Sequence variants of a minibinder against a bacterial peptidase C39 domain-containing protein

The starting design is a helical minibinder of 77 residues, modelled with its first three helices against a bacterial peptidase C39 domain-containing protein. All structures and binding outcomes here are computed predictions, not measurements.

Target sequence: MKPVVQEEKTGCGLACVATLAEVSYGAVKKSAYKLDISSKDPKLWSGTDHIRTLCATFGIKVAKSENLFQNWDQLPDCALLAIKWHKKKGIPFWHWTVFVREEKSCYVLDPKHNLKTNQRTDFGRVKPKWFIEVFP

Starting design: QSEREMLFDPDFLKIYRNLKAMDAKAGYDMMRGRMAKVLAKMSPEEIEAVLAQYGIDKEFMDDLRRAVQARAEKEQQ

Predicted starting complex, target first:
């Protein structure tokens, strides 16, 4: 699965949907516009409803609830991960990534701009809080 | 690009079909509200011309017509 790099500072959620749907970042941004979802809407990285809706616009089925991260071995084969989870004035924020398990490898697709690689295998450094299963 | 052109393009029908197939009611309702807002600014003739382009189920089209009329009436107050 090929990572899509976010094109805006606030665009990790849009980029993750683009990665899962195999479309451009701009295509997801257009879908968001049709639903009156601004690419700068903080609900894209401090809630799950917007990313779930955007997945649905591309026919991508995701779990209805978040599950706490236990370990890498117990992850489903495809998942949205909340990493860098933190609170600011009591409000949670996080960075969206995509976990993928293929036949012979697994990795984290991190959409963040200016990384040395957007396909990460440094699992000790990637600290997910919770995940949403993505169904085939 | 106008608001109309951004909303009503070939991808609109694909998005609608996906939301319906996925039973994504919240997204479906958001899309209907967005369409109603844009269409409510048009003449009745323009609205029906736009709606005639969509081979979508009658229930959605009737709900959309009602939403357009309700917004237009509210804006007259």
């Amino acid at each position: 699965m090929k990572p899509v790099v976010q094109e805006e500072k606030t665009g990790c959620g849009l980029a993750c949907v683009a990665t899962l749907a195999e479309v451009s970042y701009g295509a997801v941004k257009k879908s968001a516009y049709k639903l009156d979802i601004s690419s700068k809407d903080p609900k894209l990285w401090s809630g799950t409803d917007h990313i779930r809706t955007l997945c649905a616009t591309f026919g991508i089925k995701v779990a209805k609830s978040e599950n706490l991260f236990q370990n890498w071995d117990q992850l489903p084969d495809c998942a949205l991960l909340a990493i860098k989870w933190h609170k600011k004035k009591g409000i949670p924020f996080w960075h969206w990534t995509v976990f993928v398990r293929e036949e012979k490898s697994c990795y984290v697709l991190d959409p963040k701009h200016n990384l040395k690689t957007n396909q990460r295998t440094d699992f000790g450094r990637v600290k997910p809080k919770w995940f949403i299963e993505v169904f085939p | 690009q106008s608001e109309r052109e951004m909303l009503f393009d070939p991808d609109f029908l694909k998005i609608y079909r996906n939301l319906k197939a996925m039973d994504a009611k919240a997204g479906y309702d958001m899309m209907r509200g967005r369409m109603a807002k844009v269409l409510a600014k048009m003449s009745p003739e323009e609205i029906e011309a736009v709606l005639a382009q969509y081979g979508i189920d009658k229930e959605f089209m009737d709900d959309l017509r009602r939403a357009v009329q309700a917004r237009a009436e509210k804006e007259q107050q």

The binder covers two helices of the target and the loop that follows each. At the first, target Lys34 lies against binder Leu7 and Ile15, forms a salt bridge with binder Asp9 and shares a backbone hydrogen bond with binder Met6. Target Tyr33 contacts binder Met6 and Arg34, and that arginine also pairs with target Asp36. Binder Met30 rests on target Leu35 and Ile37. At the second helix, binder Ile15, Asn18 and Leu19 gather around target Thr57, while binder Met22 reaches target Gly59 and Lys61. Each variant is made from, and compared with, the best design so far, called the baseline.

The first variant, M6W+M30R, is predicted to be unfavorable for binding. In the baseline, the two methionines lie against target Tyr33 and the Leu35 and Ile37 pair, respectively. Tryptophan adds bulk at the first site and arginine brings charge to the nonpolar second, so either could be responsible. The variant cannot be placed reliably on the target, which leaves its new contacts unknown.

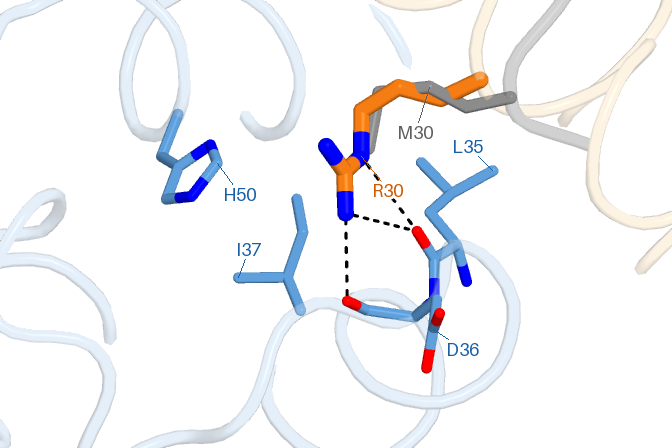
M30R is shown near target Leu35, Asp36, Ile37 and His50, with the old side chain gray, the new one orange and target residues blue. Only one of the repeated predictions is pictured each time, with dashes for its possible hydrogen bonds; the text counts only contacts that most of the models share.

For D9T+N18I, the computed verdict is a large loss. Threonine lacks the charge with which binder Asp9 meets target Lys34, and isoleucine lacks the amide with which binder Asn18 can hydrogen bond to the backbone of target Thr57. Both polar links are presumably lost, although the modelled complex is too uncertain to show this.

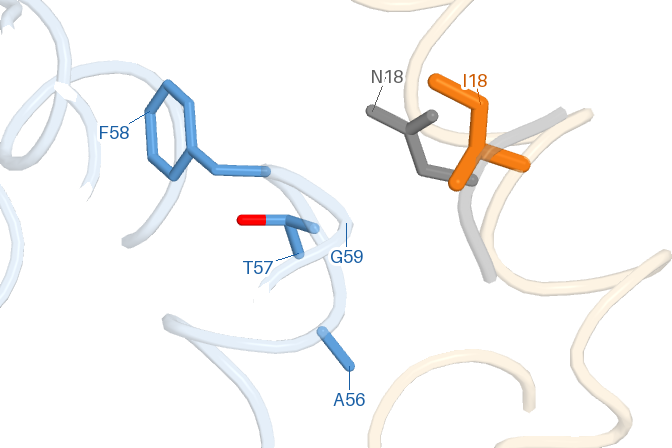
N18I is overlaid on the baseline pose beside target Ala56, Thr57, Phe58 and Gly59.

Introducing D9L alone brings a steep decline in predicted binding. Leucine is branched like aspartate but uncharged, so this binder loop can no longer offer target Lys34 a salt bridge. No dependable binding mode emerges, suggesting that the charge pair helps to locate the binder.

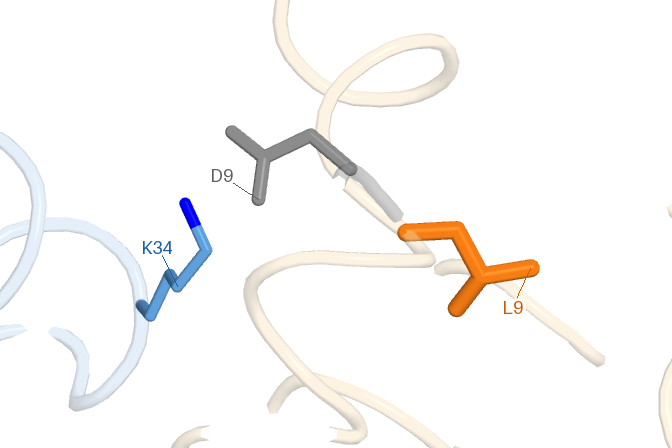
D9L is superimposed on the baseline pose next to target Lys34.

In silico, the affinity of M6V+R34Y falls far below the baseline. Valine is shorter than methionine and less suited to a helix, and may not reach target Tyr33 from the binder's first helix. In the third helix, tyrosine cannot reproduce the arginine's salt bridge to target Asp36. The variant's placement is uncertain, and the two effects cannot be separated.

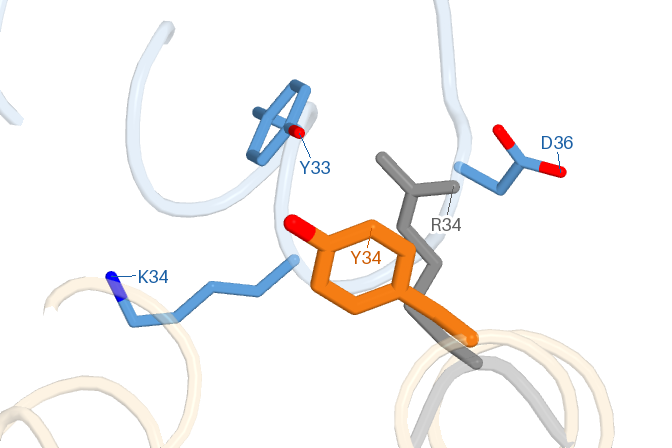
R34Y is laid onto the baseline pose with target Tyr33, Lys34 and Asp36.

According to the model, M31L probably enhances recognition of the target by a wide margin. Binder Met31, in the third helix, only grazes target Lys34 and Leu35, whereas leucine settles against both. Its compact, less flexible side chain plausibly fits the nonpolar parts of these residues better and gives up less freedom on binding. This variant replaces the starting design as the baseline.

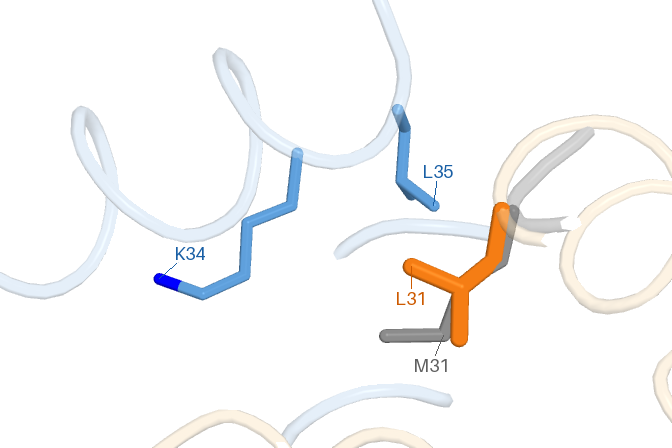
M31L is shown with target Lys34 and Leu35.

Applied to this baseline, N18M is expected to yield a much looser binder. Binder Asn18, in the second helix, touches target Thr57 and Gly59 and hydrogen bonds to the Thr57 backbone. Carbonyls at the end of a helix often lack partners, and a methionine side chain cannot donate to them. The variant has no well-defined pose, but the loss of that bond would also fit the earlier result with isoleucine here.

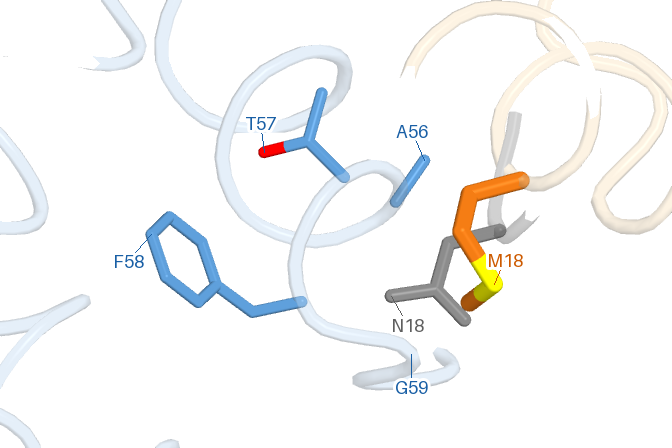
N18M is shown beside target Ala56, Thr57, Phe58 and Gly59.

The predicted effect of E3M+L7Q+M30F is strongly unfavorable. Binder Glu3 only brushes target Tyr33, while binder Leu7 lies along target Lys34 and binder Met30 covers target Leu35 and Ile37. Glutamine makes position 7 more polar, and a rigid ring at position 30 may adapt less well than methionine. With no trustworthy model of the complex, none of the three mutations can be singled out.

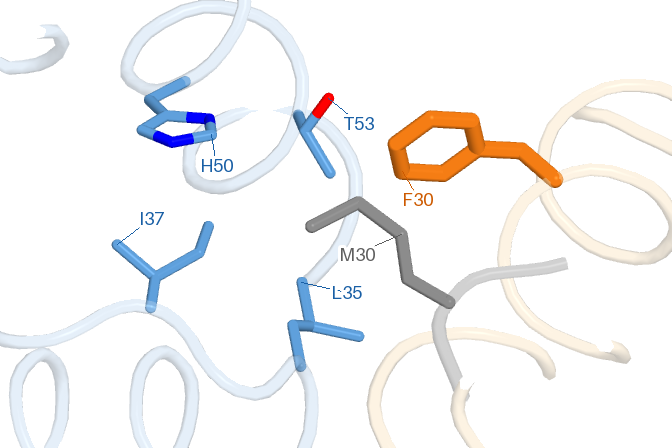
M30F is overlaid on the baseline pose among target Leu35, Ile37, His50 and Thr53.

The verdict on D9S is a large predicted loss. Serine is polar and generally comfortable in loops, but cannot form the salt bridge to target Lys34, and the binder's position again becomes uncertain. Taken with the leucine and threonine variants, this suggests that position 9 needs negative charge and that polarity alone is insufficient.

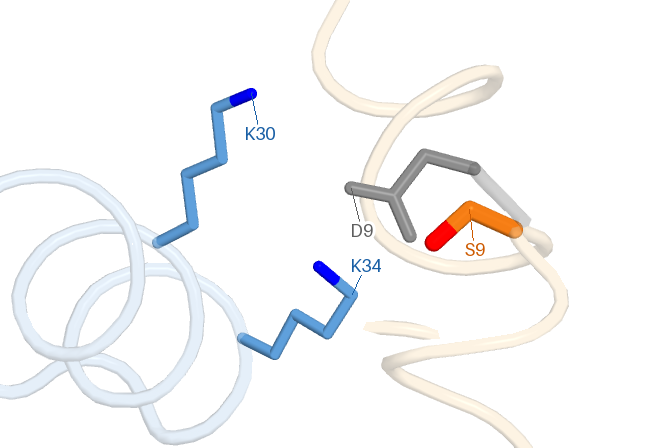
D9S is superimposed on the baseline pose near target Lys30 and Lys34.

Introducing F12L+A72K gives an improvement in modelled binding. Binder Phe12, in the second helix, makes only marginal contact with target Lys34, whereas leucine sits against it. Position 72, in the fifth helix, has no persistent target contact as either alanine or lysine. The added packing is a possible cause, but neither mutation is tested alone. Both are carried forward.

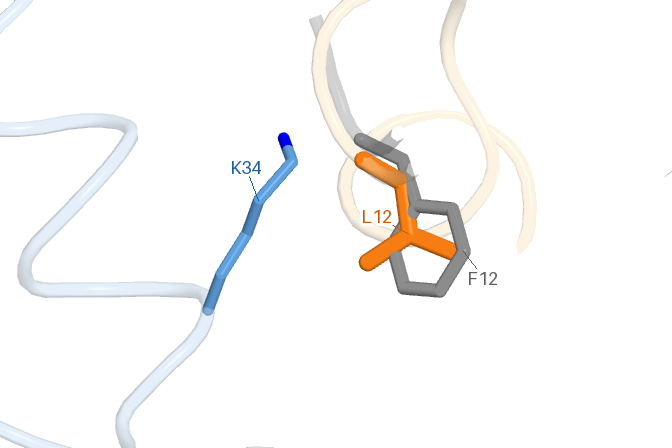
F12L is shown next to target Lys34.

The computed affinity of L19F+L31V declines sharply relative to the new baseline. Binder Leu19 rests on target Ala56 and Thr57, where phenylalanine may be too bulky. Binder Leu31 meets target Lys34 and Leu35, which valine may be too short to reach. The new contacts cannot be assigned, but keeping both positions hydrophobic is apparently not enough.

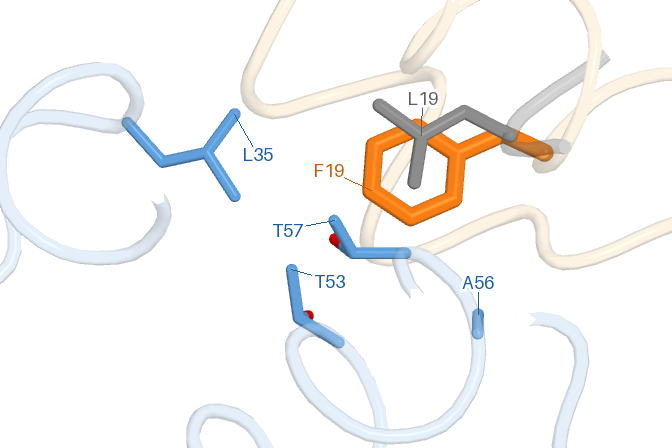
L19F is shown with target Leu35, Thr53, Ala56 and Thr57.

By the model's estimate, L12F+R34Q+R71E probably enhances recognition. Binder Gln34 gives up the arginine's salt bridge to target Asp36, but hydrogen bonds to the backbone of target Tyr33 and still lies against target Lys34 and Asp36. The restored binder Phe12 again only skims target Lys34, and position 71, in the fifth helix, has no lasting target contact before or after. Binder Leu31 also loses its contact with target Leu35. These changes do not readily explain the gain, though they indicate that leucine at position 12 is dispensable here. All three mutations enter the baseline.

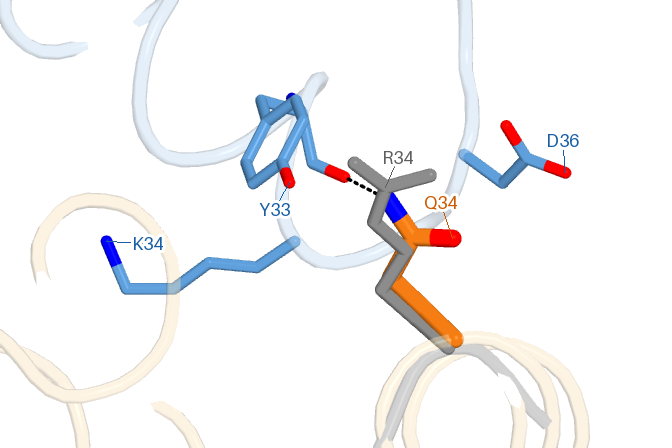
R34Q is shown beside target Tyr33, Lys34 and Asp36.

I15S+M22W+G27I, applied to this design, yields a far looser binder in the prediction. Binder Ile15 spans both target helices by touching Ser31, Lys34 and Thr57, a role for which serine is probably too small and polar. Tryptophan may crowd target Ala56, Gly59 and Lys61, and isoleucine adds bulk where binder Gly27 just approaches target Leu35 and Thr53. No reliable complex is obtained, and any of the three could contribute.

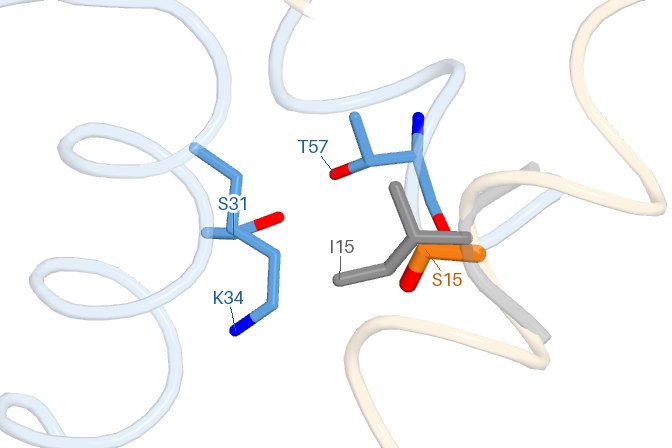
I15S is laid onto the baseline pose with target Ser31, Lys34 and Thr57.

Q34E has a strongly unfavorable effect on predicted binding. Glutamate is about the size of glutamine, but lacks the amide that can donate a hydrogen bond to the backbone of target Tyr33. It would also put negative charge beside target Asp36. The variant's pose is unresolved, so both the lost bond and the repulsion are inferences.

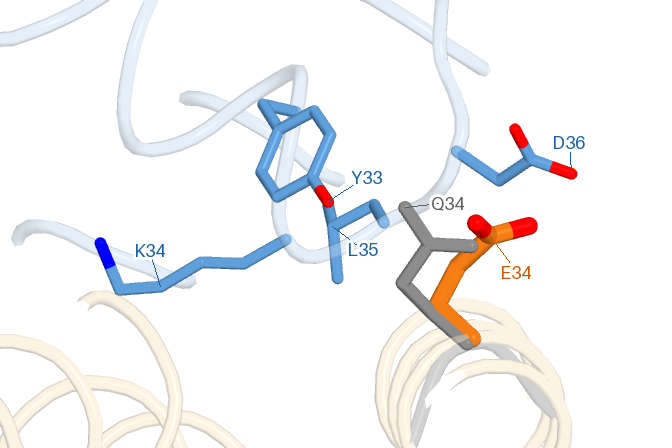
Q34E is overlaid on the baseline pose near target Tyr33, Lys34, Leu35 and Asp36.

For M6Q+Q34Y, the modelled verdict is a heavy loss, with no settled binding mode. Glutamine offers the ring of target Tyr33 a more polar partner than binder Met6 does, and tyrosine is unlikely to match the geometry of the hydrogen bond made by binder Gln34. Both variants with tyrosine at position 34 fare badly, but both also alter Met6, so the cause remains ambiguous.

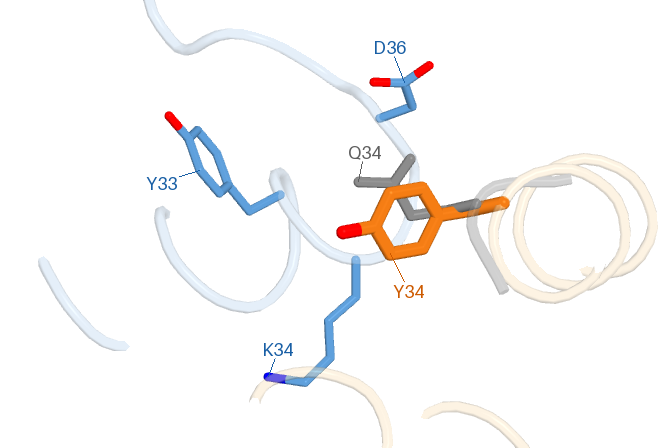
Q34Y is shown with target Tyr33, Lys34 and Asp36.

Introducing L19Q produces a large decline in expected binding. Binder Leu19 contacts target Ala56 and Thr57, whose methyl groups suit an aliphatic partner. An amide there would probably shed water without gaining compensating hydrogen bonds, although the model cannot position this variant with any certainty.

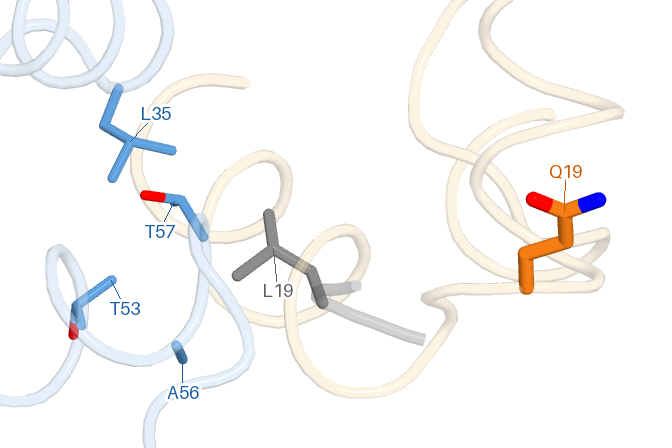
L19Q is superimposed on the baseline pose among target Leu35, Thr53, Ala56 and Thr57.

In silico, the affinity of I15S+L19I+M30F drops far below the baseline, and its contacts cannot be determined. Serine shrinks the side chain that bridges target Lys34 and Thr57, isoleucine shifts the branch point facing target Ala56 and Thr57, and phenylalanine presents a rigid ring to target Leu35 and Ile37. I15S and M30F each occur in another poorly ranked variant, but neither is isolated.

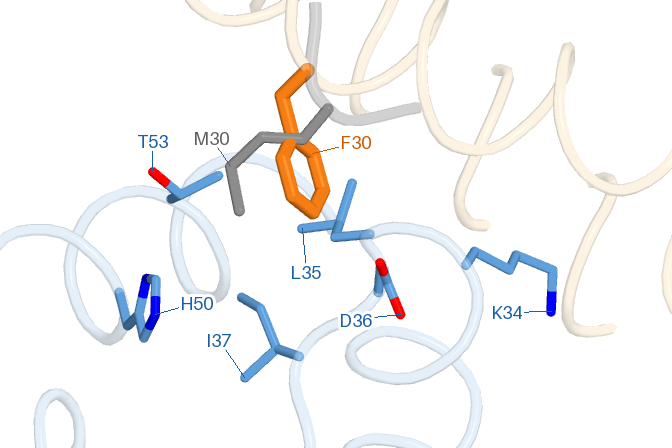
M30F is laid onto the baseline pose with target Lys34, Leu35, Asp36, Ile37, His50 and Thr53.

The best design overall is M31L+R34Q+R71E+A72K, with position 12 back at its original phenylalanine. It is predicted to bind far better than the starting design. Its interface is modelled with confidence and includes a salt bridge from binder Lys37 to target Asp36, the residue initially paired with binder Arg34.

Final design: QSEREMLFDPDFLKIYRNLKAMDAKAGYDMLRGQMAKVLAKMSPEEIEAVLAQYGIDKEFMDDLRRAVQAEKEKEQQ

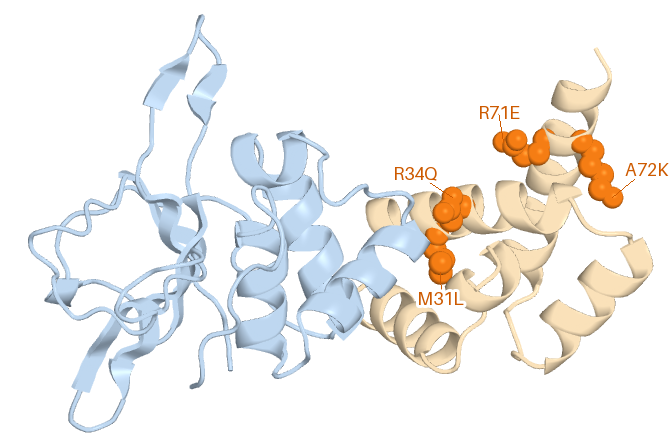
The final complex is shown with the target pale blue, the binder pale orange and the side chains that differ from the start as orange spheres.

The predictions favor a binder that surrounds target Lys34, with aspartate at position 9 to meet its charge and aliphatic side chains at positions 7, 15 and 31 alongside it, leucine being much preferred to methionine at 31. Around target Thr57, they favor asparagine at binder position 18 for the backbone hydrogen bond and leucine at 19 for nonpolar contact. Near target Tyr33 and Asp36, they favor a flexible hydrogen bond donor such as glutamine at binder position 34. Binder Met6, Met22 and Met30 complete the interface, though they, like Leu7 and Ile15, are changed only in combination. The clearest things to avoid are an uncharged residue at position 9, a nonpolar one at 18, a polar one at 19 and an acidic one at 34. Aromatic replacements at positions 6, 19, 22, 30 and 34 also appear disfavored, on the weaker evidence of variants with several mutations.